Mutations in an antibody Fv against a heavy-metal-associated domain protein

The target is a heavy-metal-associated domain-containing protein from Aeromonadales: MKVRCDISGLDCPHCAAKLEGLLQKEFAGANLNFAMGSLVLDVNGDGDEEEIVAAAQKIADGFEDGISIELRD

The starting Fv, with its heavy and light chains each numbered sequentially: VH: QVQLVQSGAEVKKPGASVKVSCKASGYSFTVYYIHWVRQAPGQGLEWMGRIFVIVGIAKYAPRLQDRVTMTRDTSTSTVYMELSSLRSEDTAVYYCARFSVMVKLKEVVWGQGTTVTVSS VL: DVVMTQSPLSLPVTLGQPASISCKSSQSLVSSEGDTYLNWFQQRPGQSPRRLIYKMSNRDSGVPDRFSGSGSGTDFTLKISRVEAEDVGVYYCMQSLQTPHTFGQGTRLEIK

Nothing here has been measured in an assay; all structures and effects on binding are a model's predictions.

1. What happens on changing heavy methionine 102 to asparagine, in CDR-H3? Predicted binding is greatly improved, and the mutant becomes the parent. Either residue rests against target Glu26 and hydrogen-bonds through its backbone to target Asn44. Elsewhere, hydrogen bonds appear from heavy Ile54, heavy Leu105 and light Tyr37 to target Lys58, Asn44 and Gly45, respectively, while light Ser96 loses its bond to target Asp46. The shorter, polar side chain may let the loops settle better.

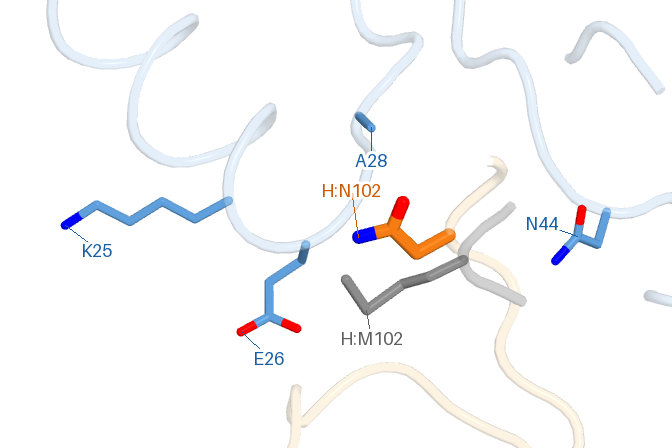
Heavy methionine 102 to asparagine, with the old side chain gray, the new one orange, and target Lys25, Glu26, Ala28 and Asn44 blue. The close-ups each come from a single predicted structure, whose polar contacts are dashed; the text follows the consensus of the predictions, so the two can differ.

2. How about heavy tyrosine 33 to arginine, in CDR-H1? This mutant comes out far behind in the prediction, so tyrosine stays. The tyrosine lies against target Gly47 and hydrogen-bonds to target Glu51 and the Asp48 backbone. The mutant cannot be placed reliably, leaving its contacts unknown. Although a positive charge might seem suited to this acidic patch, it probably cannot replace a rigid ring with a well-placed hydroxyl.

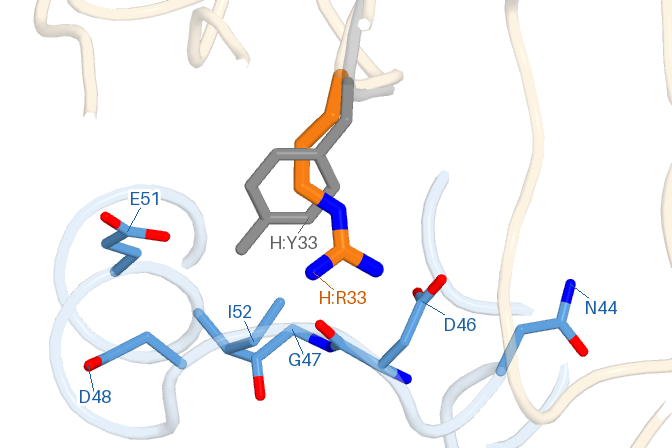
Heavy tyrosine 33 to arginine, overlaid on the parent's pose near target Gly47, Asp48 and Glu51.

3. What comes of pairing heavy arginine 50 to threonine, in CDR-H2, with heavy serine 100 to glycine, in CDR-H3? Predicted binding is sharply reduced, and neither mutation is kept. In the parent, heavy Arg50 forms a salt bridge with target Glu51 and hydrogen-bonds to the target Asp46 backbone, while the heavy Ser100 backbone bonds to target Asn44. The mutant's binding geometry is uncertain. Threonine removes the charge and glycine may loosen the loop, so either could be responsible.

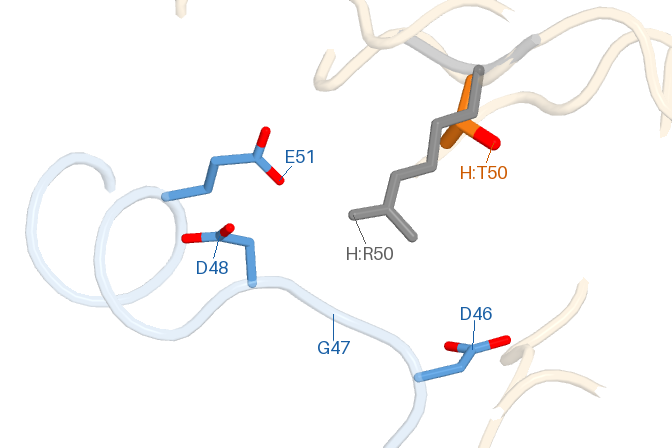
Heavy arginine 50 to threonine, overlaid on the parent's pose near target Asp46, Gly47, Asp48 and Glu51.

4. How does heavy isoleucine 54 to leucine, in CDR-H2, fare alongside light tyrosine 37 to phenylalanine, in CDR-L1? The mutant is predicted to bind much more weakly and is set aside. Leucine keeps isoleucine's contacts with target Ala55, Lys58 and Ile59. Phenylalanine touches target Gly45 and Asp46 but lacks the hydroxyl that bonds to the Gly45 backbone, and heavy Arg50 loses its bond to target Asp46. These missing hydrogen bonds are a plausible cause, though leucine's shape could also matter.

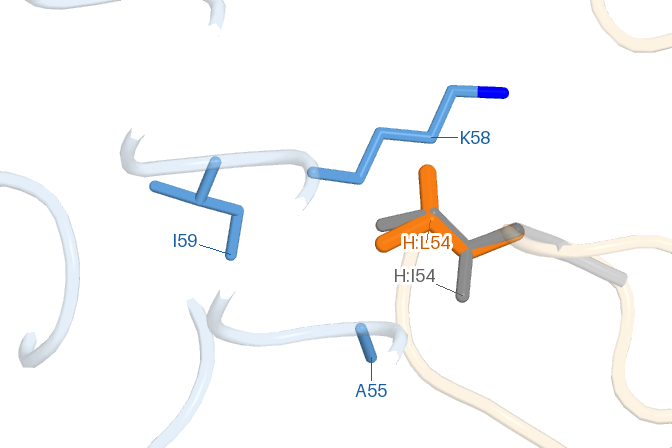
Heavy isoleucine 54 to leucine, with target Ala55, Lys58 and Ile59.

5. What do heavy valine 103 to isoleucine and heavy lysine 106 to asparagine do together in CDR-H3? They improve predicted binding, and both pass into the parent. Isoleucine extends valine's contact with target Asp42 and Val43 to Asn44. Heavy Asn106 sits against target Asn44, which lysine only grazes, although heavy Leu105 loses its backbone bond there. A closer fit around that target residue may help, but this pair alone cannot show which mutation matters.

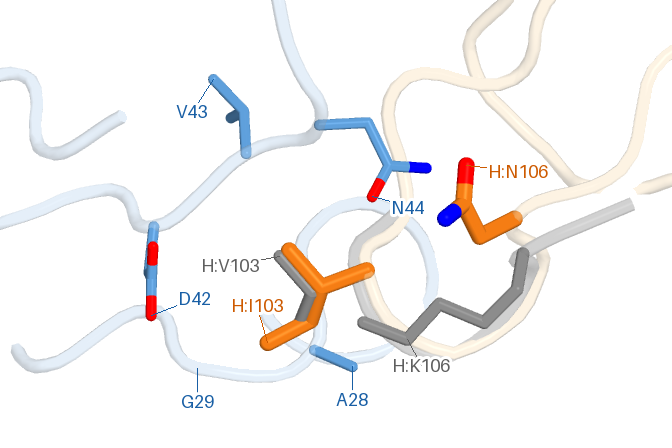
Heavy valine 103 to isoleucine and lysine 106 to asparagine, with target Asp42, Val43 and Asn44.

6. And heavy isoleucine 103 to leucine with heavy leucine 105 to phenylalanine, in the same loop? Predicted binding is essentially unchanged, and the parent stands. Heavy Leu103 meets target Asp42, Val43 and Asn44 just as isoleucine does. Heavy Phe105 makes a backbone hydrogen bond to target Asn44 in place of a faint contact, and heavy Asn102 gains one to the target Lys25 backbone. The added bonds bring no evident net benefit.

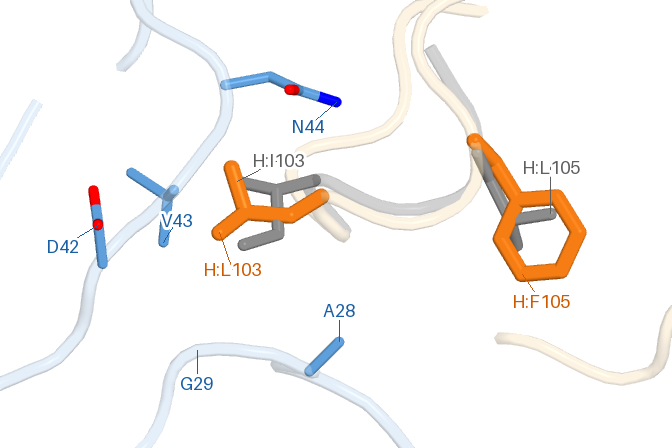
Heavy isoleucine 103 to leucine and leucine 105 to phenylalanine, with target Asp42, Val43 and Asn44.

7. What is the effect of heavy phenylalanine 52 to leucine, in CDR-H2? The mutant is predicted to bind more tightly and takes over as parent. Phenylalanine touches target Glu51, Ile52 and Ala55, whereas leucine reaches only Glu51. Heavy Val31 now meets target Ala55, and heavy Ile54 lies against target Lys58, giving up its hydrogen bond there and its contact with Ile59. Heavy Arg72, in the framework, no longer sits close to the like-charged target Lys58. The smaller side chain may let this helix settle with less repulsion.

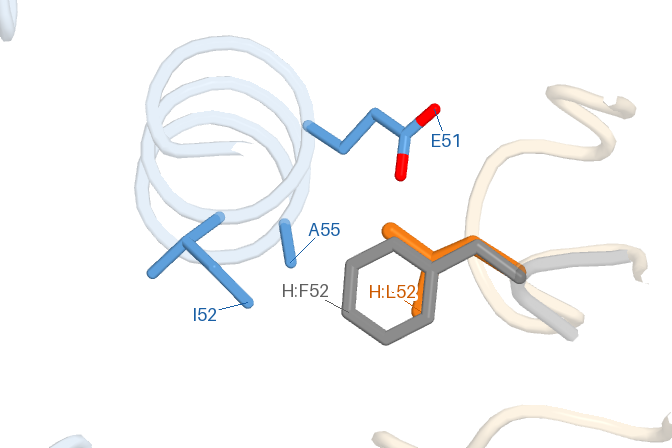
Heavy phenylalanine 52 to leucine, with target Glu51, Ile52 and Ala55.

8. How does heavy serine 28 to aspartate fare, in CDR-H1? It comes out about level in the prediction and is not adopted. Neither residue makes lasting contact with the target, so the added negative charge presumably has little to attract or repel.

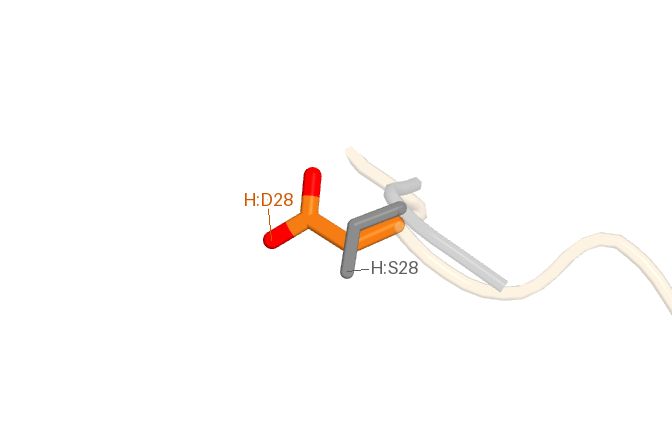
Heavy serine 28 to aspartate, with no target residue near enough to show.

9. What about light serine 96 to tyrosine, in CDR-L3? Predicted binding hardly moves, and serine remains. Serine rests against target Asp46, while the much larger tyrosine only brushes Gly45 and Asp46. Heavy Tyr33 and Val101 lose touch with target Gly47 and Ile52, respectively, and heavy Arg50 loses its bond to target Asp46. The contacts do not explain why these losses cost so little.

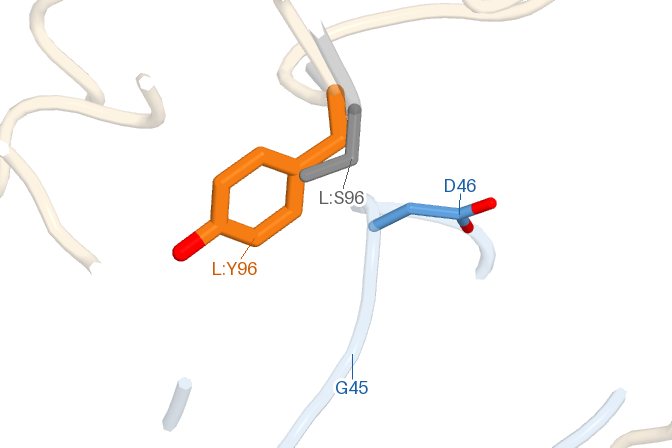
Light serine 96 to tyrosine, with target Gly45 and Asp46.

10. What follows from light valine 30 to leucine, in CDR-L1? The mutant is predicted to bind about as tightly as the parent, which is retained. Neither side chain consistently reaches the target, and a new contact between heavy Asn102 and target Ala28 makes no apparent difference.

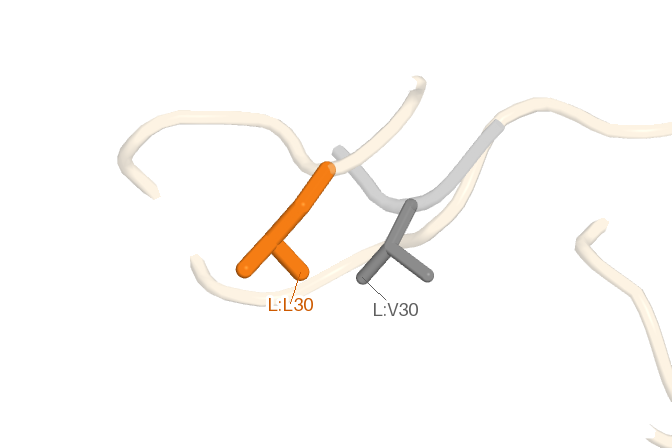
Light valine 30 to leucine, with no target residue close enough to draw.

11. What does reverting heavy isoleucine 103 to valine do? Predicted binding is about the same, and the parent keeps isoleucine. Both residues cover target Asp42, Val43 and Asn44, so the extra carbon seems dispensable. This points to heavy position 106 as the source of mutant 5's gain, although the parent has since changed at heavy position 52.

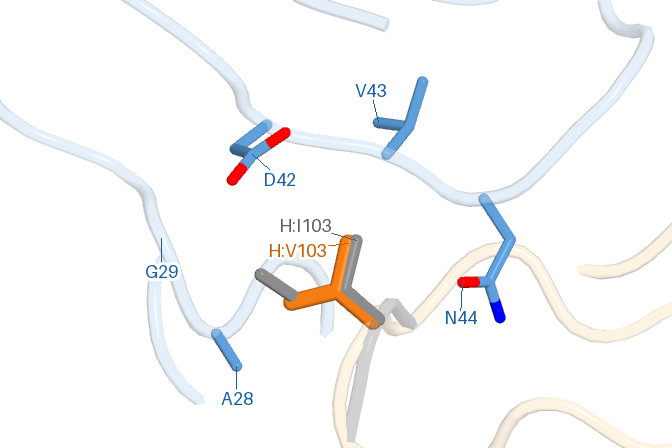
Heavy isoleucine 103 to valine, with target Asp42, Val43 and Asn44.

12. How does heavy phenylalanine 29 to lysine, in CDR-H1, compare? The prediction is roughly a tie, so phenylalanine stays. The ring lies against target Lys25 and Glu26, while lysine touches Lys25 and hydrogen-bonds to its backbone. Heavy Val101 also loses contact with target Val43 and Ile52. The new bond may offset the lost packing.

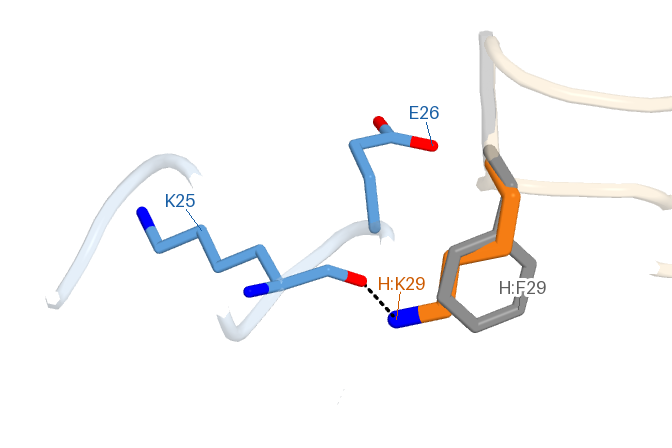
Heavy phenylalanine 29 to lysine, with target Lys25 and Glu26.

13. What happens when heavy valine 31 to arginine, in CDR-H1, joins heavy valine 101 to leucine, in CDR-H3? The pair falls far behind in the prediction and is dropped. Arginine gains a salt bridge to target Glu26 but gives up valine's backbone bond to it and its contacts with target Phe27 and Ala55. Leucine keeps target Val43 and the backbone bond with Asn44, yet loses Phe27 and Ile52. Heavy Phe29 and Thr30 also lose contacts with target Glu26. Larger side chains probably fit this hydrophobic patch poorly, though neither mutation is tested alone.

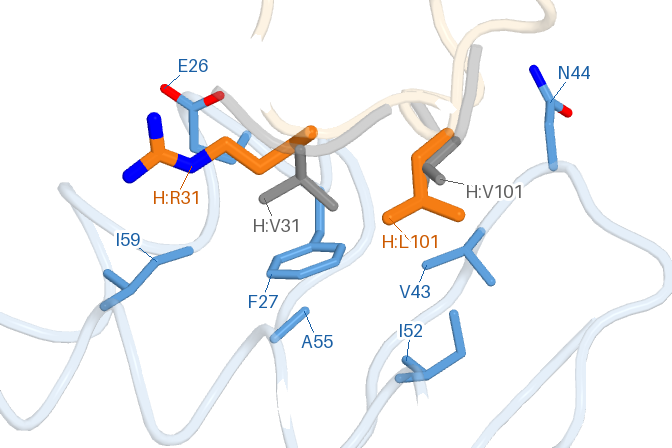
Heavy valine 31 to arginine and valine 101 to leucine, with target Glu26, Phe27, Val43, Asn44, Ile52 and Ala55.

14. And heavy asparagine 106 to threonine, in CDR-H3? Predicted binding is practically unchanged, and asparagine is retained. Asparagine sits against target Asn44, whereas threonine has no stable target contact. That contact therefore seems optional, and mutant 5 may owe more to removing lysine than to adding asparagine.

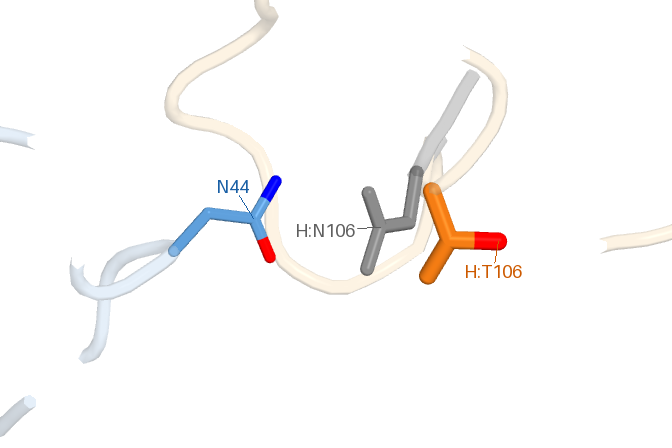
Heavy asparagine 106 to threonine, with target Asn44.

15. How do heavy leucine 105 to glycine and light serine 96 to alanine fare together? Predicted binding is reduced, and both are left out. Heavy position 105 still only skims target Asn44, and light position 96 still meets target Asp46, so the local contacts offer no explanation. Farther off, heavy Phe29 loses contact with target Lys25 and Glu26. Glycine may make CDR-H3 too flexible, but an effect of the alanine cannot be excluded.

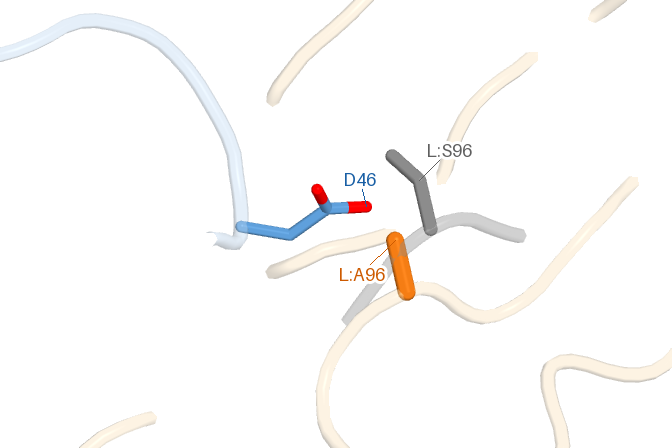
Light serine 96 to alanine, with target Asp46.

16. What is the effect of heavy arginine 50 to lysine, in CDR-H2? The mutant is predicted to bind more weakly, so arginine stays. The salt bridge to target Glu51 and the hydrogen bond to the Asp46 backbone give way to a glancing contact with Asp46, and heavy Tyr33 loses touch with target Gly47. Charge alone appears insufficient: arginine's longer reach and branched tip probably let it engage both partners, which also fits mutant 3.

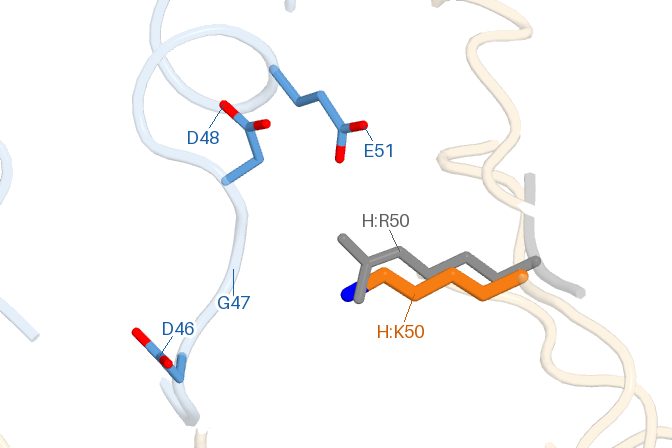
Heavy arginine 50 to lysine, with target Asp46, Gly47, Asp48 and Glu51.

The best design overall is mutant 7, predicted to bind much more tightly than the start. Its mutations, all in the heavy chain, are phenylalanine 52 to leucine, methionine 102 to asparagine, valine 103 to isoleucine and lysine 106 to asparagine.

Its sequence: VH: QVQLVQSGAEVKKPGASVKVSCKASGYSFTVYYIHWVRQAPGQGLEWMGRILVIVGIAKYAPRLQDRVTMTRDTSTSTVYMELSSLRSEDTAVYYCARFSVNIKLNEVVWGQGTTVTVSS VL: DVVMTQSPLSLPVTLGQPASISCKSSQSLVSSEGDTYLNWFQQRPGQSPRRLIYKMSNRDSGVPDRFSGSGSGTDFTLKISRVEAEDVGVYYCMQSLQTPHTFGQGTRLEIK

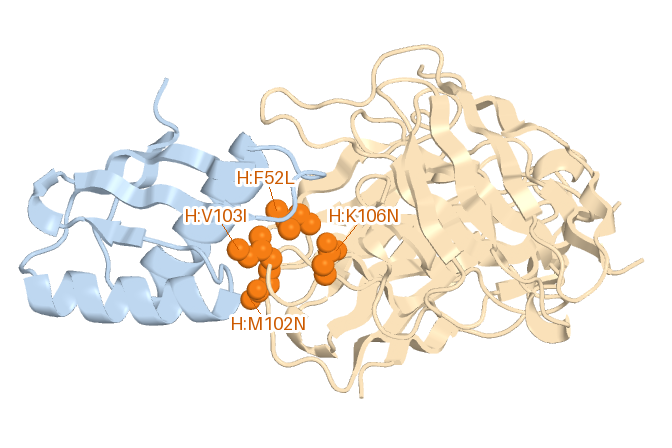
The whole final complex, with the target pale blue, the binder pale orange and the side chains that differ from the start as orange spheres.

What does this target want from a binder? The predictions favor an interface carried mainly by the heavy chain. Heavy Tyr33 and Arg50 supply a hydroxyl-bearing ring and a long, positive side chain for the acidic target stretch from Asp46 to Glu51, where heavy Lys59 also pairs with target Asp48. The backbone of heavy residues 100 to 102 hydrogen-bonds to target Asn44. Compact valines at heavy 31 and 101 fit the hydrophobic patch around target Phe27. Around this core, the predictions prefer leucine to phenylalanine at heavy 52, asparagine to methionine at heavy 102, and probably a short, neutral side chain at heavy 106. Valine and isoleucine serve about equally at heavy 103, and heavy 28 and 29 and light 30 and 96 tolerate the single mutations tried.

The predictions argue against arginine at heavy 33 and against replacing heavy Arg50, even with lysine. Less certainly, since the evidence comes from paired mutations, they discourage enlarging heavy Val31 and Val101, putting glycine at heavy 100 or 105, and removing the hydroxyl of light Tyr37.